# Editing a minibinder against ribosomal protein bL9

The target was the bacterial large ribosomal subunit protein bL9.

Target sequence: MEVILLQRVEKLGKMGDVVNVRTGYARNFLLPKKVALRATKENISHFDKEKATLEKLNVKHKEEAEILGSRLEDSMAVLIRQASESGQLYGSISARDIATALNNEHITKNNVKIDHPIKTIGIHTVRLQLHPEVSVQIKVNAAMSEDEAKAQAKTFEHLTTNVEEKNEEKKAKETKEAKADKGPNKPKETEEAEGTAEE

Starting minibinder: GKRKEALREFLFKLREFYEERGGGMQPSEIQEAYDYVEEKTGVDPDAEENFELFSKAFRFFEKYEDDEEYYELAEEFVKRQ

Backbone model:
């Protein structure tokens, strides 16, 4: 089925693109959610007439999302959970749990994008998608108690201050044994990975 | 048969994506679930004879996506088809 996108869709296209998609995907998701229209001559013509208005709204919503994102970037959602002696959580942390902990009227579970399941105690990074073209990173502080959460937050804050400007340095963790063995961490750590080094 | 197996694979794949995201899903993963079913089972969920059934299954997923007993409910849904 051919559809015209009314907004950016990751891995599919941008506003105004005509793309071919599975019929079930279009009829059960893209069309009912008003993410796209059928690519009929009428709808394409209507989109062309409305394009300037839709682009203005997209720019406005994007700008609003960027402002919200700048206030929320690197915010910390604190979640108190039980864990084993090894630090493994007995359950997983959900997007809803994170949204609730952020306690922001503009954030719901649908904004929270967890790329990898959160299954351990510690500070984790997840994304908030605030607009199709705007996402920011936040921290999830999974701890067994409020006191542990505060300690983890202070440790993280101290490390962040020492590595300032390192928003993107939150990096690839280094492998266990290889992390310790490689020895060359200082130069690489300063340049590319700037992330949390496990040395 | 094959249609019921395909339906089961569809519902399970959608929930697996949902759980991997901690209770969310990327829009592209929905289309990936449709592709996965056809690749794995040979059943085309968009074929005329299958379309309404798989649309009903997607609505089932949307209704029960947060339910802890999803897999049991999904098996019952498949049995009734």
């Amino acid at each position: 089925m051919e559809v015209i996108l009314l907004q950016r869709v990751e891995k599919l296209g941008k506003m105004g693109d005509v793309v071919n998609v599975r019929t079930g995907y279009a009829r059960n998701f893209l069309l009912p959610k008003k993410v796209a229209l059928r690519a009929t001559k009428e709808n394409i013509s209507h989109f062309d007439k409305e394009k300037a208005t839709l682009e203005k709204l997209n720019v406005k919503h994007k700008e609003e999302a960027e402002i919200l994102g700048s206030r929320l970037e690197d915010s910390m959602a604190v979640l108190i959970r039980q864990a084993s002696e090894s630090g493994q959580l007995y359950g997983s942390i959900s997007a809803r749990d994170i949204a609730t902990a952020l306690n922001n009227e503009h954030i719901t579970k649908n904004n929270v994008k967890i790329d990898h399941p959160i299954k351990t105690i510690g500070i984790h990074t997840v994304r908030l998608q605030l607009h199709p073209e705007v996402s920011v990173q936040i921290k999830v502080n999974a701890a067994m108690s409020e006191d542990e959460a505060k300690a983890q937050a202070k440790t993280f804050e101290h490390l962040t201050t020492n590595v300032e400007e390192k928003n993107e340095e939150k990096k690839a963790k280094e492998t266990k044994e290889a992390k310790a063995d490689k020895g060359p961490n200082k130069p690489k750590e300063t340049e590319e990975a700037e992330g949390t080094a496990e040395e | 048969g094959k249609r019921k197996e395909a339906l089961r694979e569809f519902l399970f794949k959608l929930r697996e994506f949902y759980e991997e995201r901690g209770g969310g899903m990327q829009p592209s993963e929905i289309q990936e679930a449709y592709d996965y079913v056809e690749e794995k089972t040979g059943v085309d969920p968009d074929a005329e004879e299958n379309f309404e059934l798989f649309s009903k299954a997607f609505r089932f997923f949307e209704k029960y996506e947060d339910d802890e007993e999803y897999y049991e409910l999904a098996e019952e849904f498949v049995k009734r088809q």

No binding was measured; every structure and outcome here came from a predictive model.

## The second helix and its flanking loops

M25K was predicted to leave the binder neither more nor less potent. Met25, in the binder's first loop, had only grazed target Lys113, whereas lysine made a backbone hydrogen bond to it. Elsewhere, binder Glu32 lost its salt bridge to target Lys11. The starting design remained the running best.

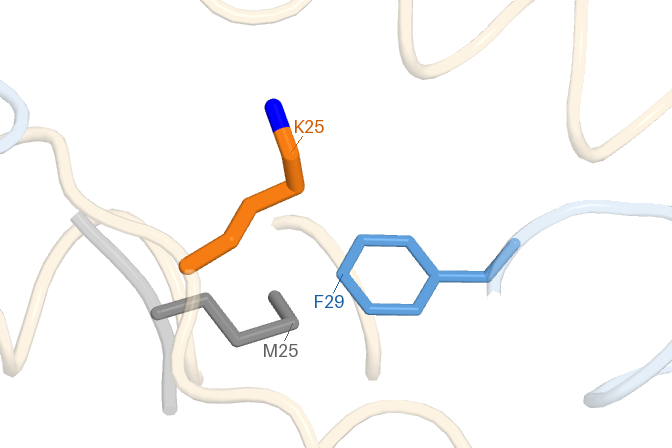
M25K near target Phe29, with the old side chain gray, the new one orange and target residues blue. Only one of the repeated predictions is pictured each time, with dashes for its possible hydrogen bonds; the text goes by what most predictions agree on, which may be fewer bonds.

The Y34M mutant was expected to bind less tightly than the running best. Tyr34, on the binder's second helix, lay against target Arg22, Gly24 and Tyr25 and hydrogen-bonded to Asn28. Methionine kept the packing partners but not the bond. A flexible chain may have filled this site less well than a flat aromatic ring.

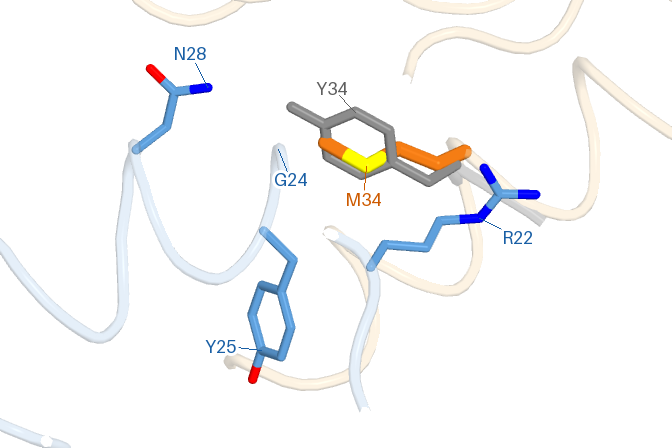
Y34M with target Arg22, Gly24, Tyr25 and Asn28.

Once I30Q was introduced, the modelled interaction weakened. On the same helix, glutamine touched target Tyr25 and Phe29 just as isoleucine had, but a polar amide was probably a poorer partner for those rings. The salt bridge from binder Glu62 to target Lys33 also disappeared.

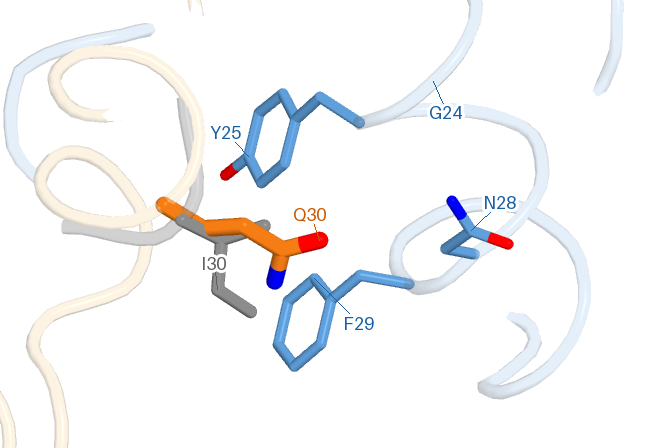
I30Q with target Gly24, Tyr25, Asn28 and Phe29.

In the presence of P45S, predicted binding was diminished. In the loop after the binder's second helix, both proline and serine only brushed target Arg22, so direct contacts did not explain the loss. Proline may have steadied the loop between the acidic Asp44 and Asp46. Farther off, binder Glu65 lost its salt bridge to target Lys109.

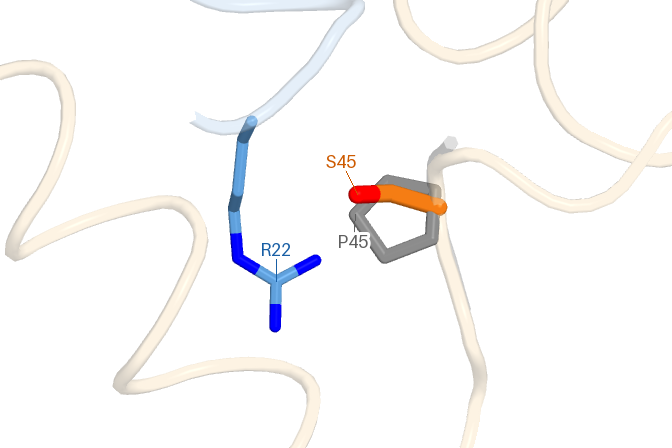
P45S beside target Arg22.

The model suggested that D44E hindered recognition of the target. Binder Asp44 had formed a salt bridge with target Arg22, but glutamate found no lasting partner. Binder Tyr34 also drew away from target Tyr25, and binder Asp46 lost its hydrogen bond to the target's Thr23 backbone. The charge was unchanged, so the extra length probably misplaced the carboxylate.

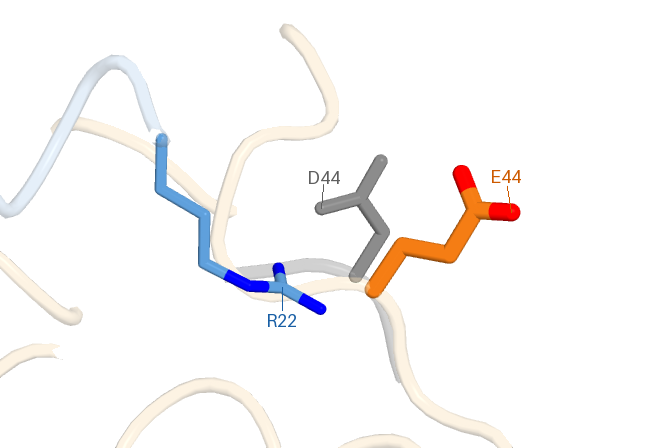
D44E beside target Arg22.

## Helix contacts with target Arg27, Phe29, Arg22 and Lys11

The F51E mutant was predicted to bind about as well as the running best, still the starting design. Phe51, on the binder's third helix, rested against target Thr23, Gly24 and Arg27. Glutamate touched only Arg27 but formed a salt bridge with it, which plausibly offset the lost packing.

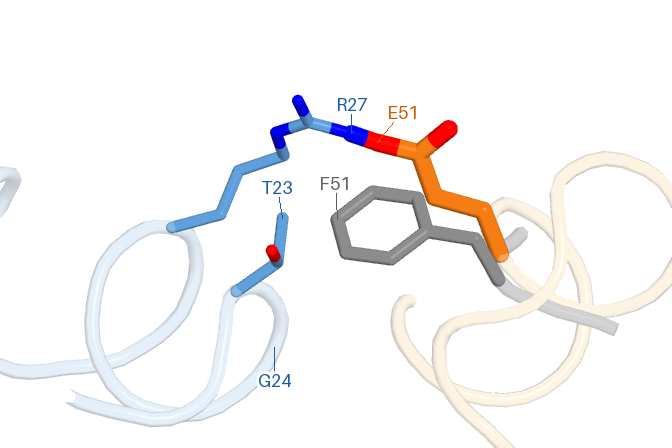
F51E with target Thr23, Gly24 and Arg27.

I30Y left the binder's computed potency about where it was. Like isoleucine, tyrosine nestled against target Tyr25 and Phe29, although binder Asp66 lost its salt bridge to target Lys109. Set beside the glutamine mutant, this suggested that position 30 needed a substantial nonpolar surface, whether aliphatic or aromatic.

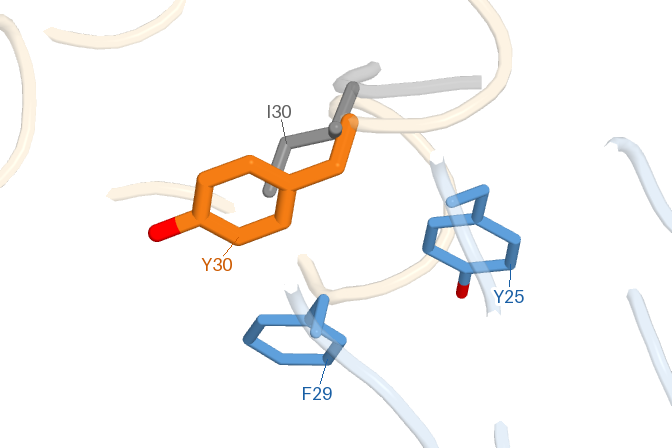
I30Y against target Tyr25 and Phe29.

The E38S mutant was expected to bind as well as the running best. Shortening this second-helix residue removed a salt bridge to target Arg22, perhaps a dispensable one with other acids nearby. Binder Arg21 gained contacts with target Ile114 and Asp115, while binder Tyr18 and Glu65 let go of target Lys109.

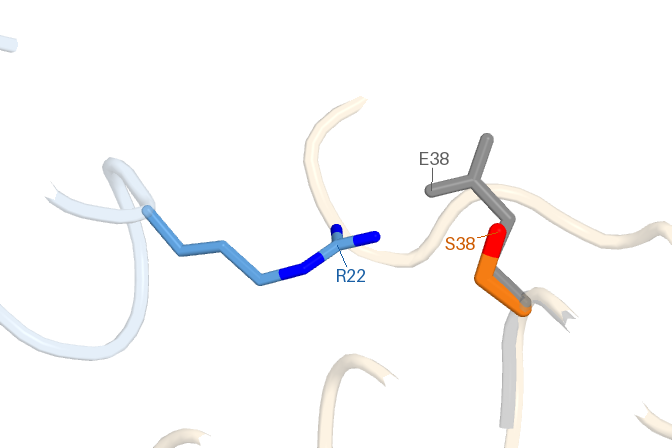
E38S beside target Arg22.

With F51D introduced, the predicted interaction persisted essentially unaltered. Aspartate gave up the phenyl ring's packing and formed a salt bridge with target Arg27. Both acids thus appeared able to stand in for the ring, with no net gain.

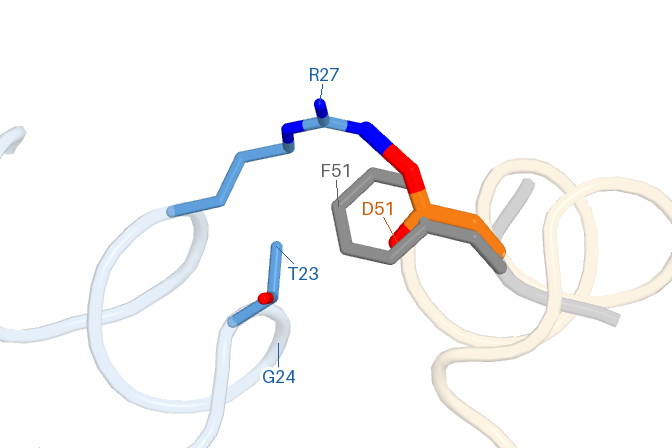
F51D with target Thr23, Gly24 and Arg27.

In the presence of S28A, modelled binding appeared unaffected. Near the start of the binder's second helix, alanine leaned on target Lys11 as serine had, so the hydroxyl seemed to contribute little. None of these edits was kept.

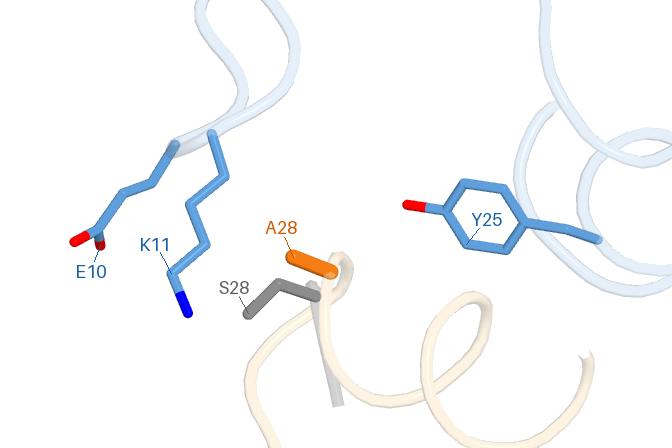
S28A with target Glu10, Lys11 and Tyr25.

## Around target Lys109 to Lys113, Lys11 and Phe29

The model suggested that G24N enhanced recognition of the target. Gly24, in the binder's first loop, had made no persistent contact. Asparagine hydrogen-bonded to the backbone of target Lys109, Asn110 and Val112 and sat against Asn110, while binder Gly23 gained a backbone hydrogen bond to Lys109.

An amide can both donate and accept hydrogen bonds, which suits exposed backbone. These gains apparently outweighed the loss of the salt bridges from binder Glu65 and Asp66 to Lys109. The G24N mutant became the running best.

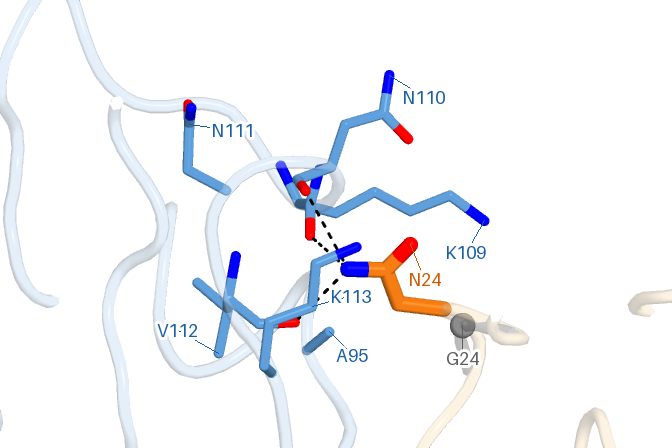
G24N with target Ala95 and Lys109 through Lys113.

The S28D mutant, built on G24N, was predicted to bind about as avidly as the running best. Aspartate added a salt bridge to target Lys11, while binder Asn24 no longer rested against target Asn110. Charge pairs exposed to water often yield little, which may have been the case here. The edit was not kept.

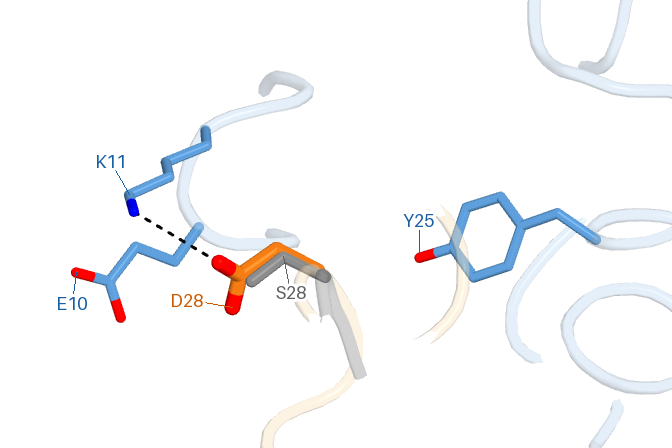
S28D with target Glu10, Lys11 and Tyr25.

P27L rendered the binder less potent in the prediction. Leucine preserved proline's backbone hydrogen bond to target Tyr25 and its contact with Phe29, and also reached Val9. However, binder Asp46 lost its bond to the target's Thr23 backbone. Proline's rigidity at the start of the second helix may have mattered more than extra hydrophobic contact.

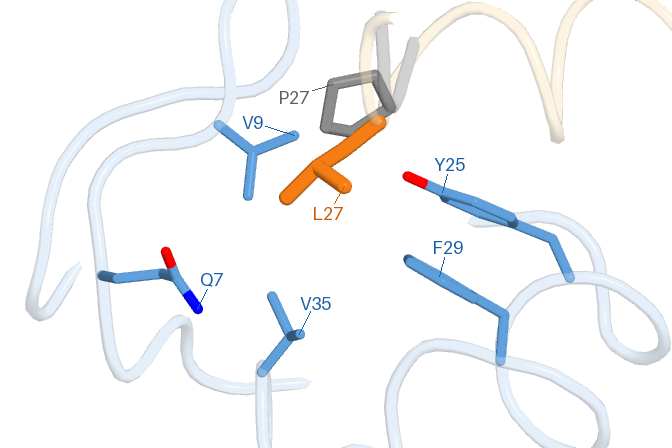
P27L with target Gln7, Val9, Tyr25, Phe29 and Val35.

The E65Y mutant was expected to bind less tightly than the running best. In the loop after the binder's third helix, both residues only skimmed target Lys109. Yet binder Tyr18 lost its hydrogen bond to that lysine, and binder Asp66 its salt bridge to target Arg96. Swapping an acid for a bulky ring may have unsettled these neighbors on a positively charged surface.

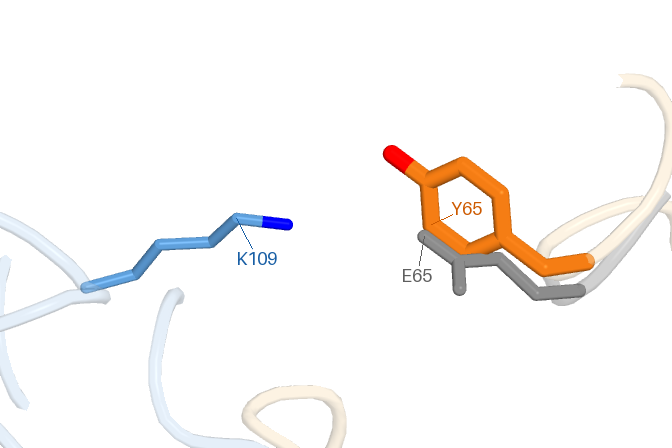
E65Y beside target Lys109.

Once N24K was introduced, the computed interaction weakened sharply. Lysine still bonded to target Asn110, but it lost asparagine's links to the Lys109 and Val112 backbone and brought a positive charge close to target Lys113. Binder Gly23 and Asp46 also lost hydrogen bonds, though Asp66 regained its salt bridge to Lys109. Repulsion and the broken network probably both contributed.

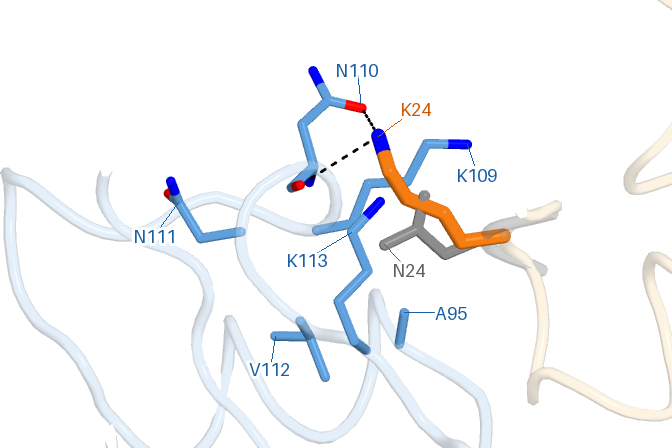
N24K with target Ala95 and Lys109 through Lys113.

In the presence of Q26H, predicted binding was enhanced. In the binder's first loop, glutamine had made only fleeting contact with target Lys11, Asp115 and Arg127, and histidine's contact with Lys113, Asp115 and Arg127 was similarly light. The contacts did not account for the gain. The edit was kept, making G24N/Q26H the running best.

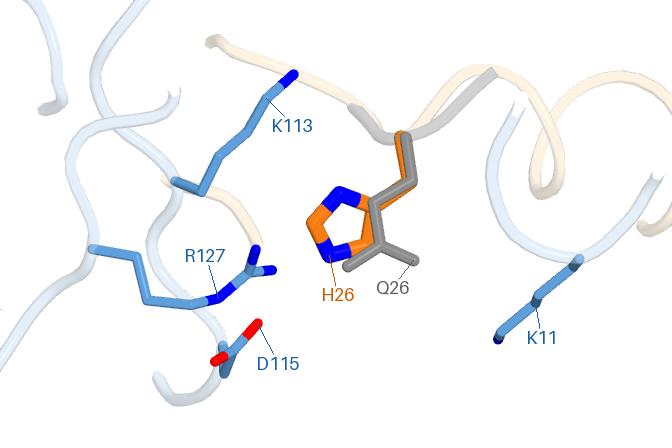
Q26H with target Lys11, Lys113, Asp115 and Arg127.

## Target Arg22 through Asn28

The model suggested that D46E severely hindered recognition. Glutamate retained the salt bridge to target Arg22 and the hydrogen bonds to the Thr23 and Gly24 backbone. However, binder Asp44 lost its bridge to Arg22, and binder Ser55 its bond to target Asn28. Accommodating the longer side chain probably displaced the surrounding loop and helix.

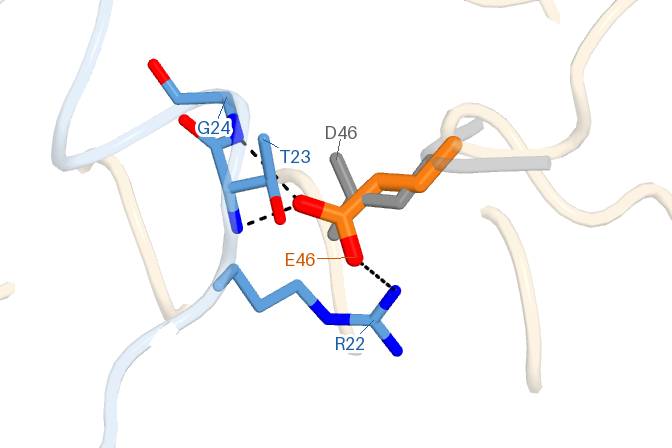
D46E with target Arg22, Thr23 and Gly24.

The Y34F mutant was predicted to bind about as well as the running best. Phenylalanine gave up the hydrogen bond to target Asn28 but stayed against Arg22 and Gly24 and also met Tyr25. Binder His26 gained a hydrogen bond to target Asp115. Since methionine had fared worse, the ring seemed more important than the hydroxyl. The edit was not kept.

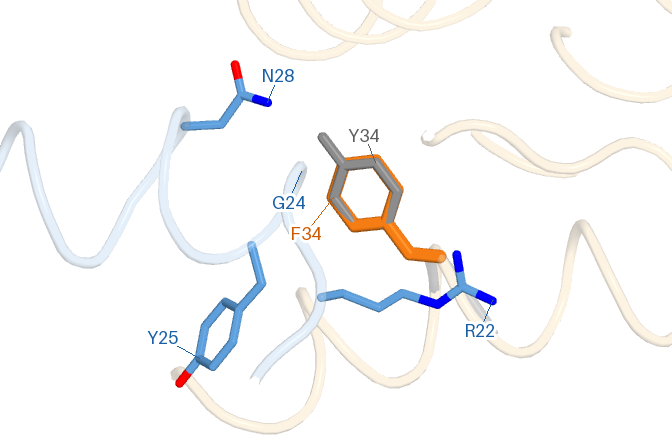
Y34F with target Arg22, Gly24, Tyr25 and Asn28.

## What the predictions favor

The best design overall was G24N/Q26H, predicted to bind far better than the starting design, with a confidently modelled interface.

Final sequence: GKRKEALREFLFKLREFYEERGGNMHPSEIQEAYDYVEEKTGVDPDAEENFELFSKAFRFFEKYEDDEEYYELAEEFVKRQ

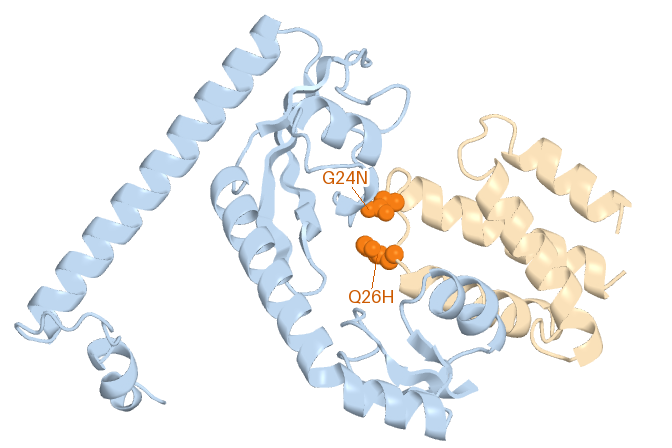
The final complex, with the target pale blue, the binder pale orange and the side chains that differ from the start as orange spheres.

In the binder's first loop, the predictions favored asparagine at position 24, bonded to the backbone of target Lys109, Asn110 and Val112, and histidine at 26, for reasons that remained unclear. Around target Arg22, they favored short acids at binder positions 44 and 46, with proline between them. Against target Tyr25 and Phe29, they favored binder Pro27 and a largely nonpolar residue at 30, with an aromatic ring at 34 beside target Arg22 and Gly24.

Binder positions 25, 28, 38 and 51 tolerated the edits tried, and new salt bridges at 28 or 51 brought no predicted gain. The changes most strongly disfavored were lysine at 24, near target Lys113, and glutamate at 46. The predictions also argued against lengthening Asp44, replacing either proline, or placing glutamine at 30, methionine at 34 or tyrosine at 65.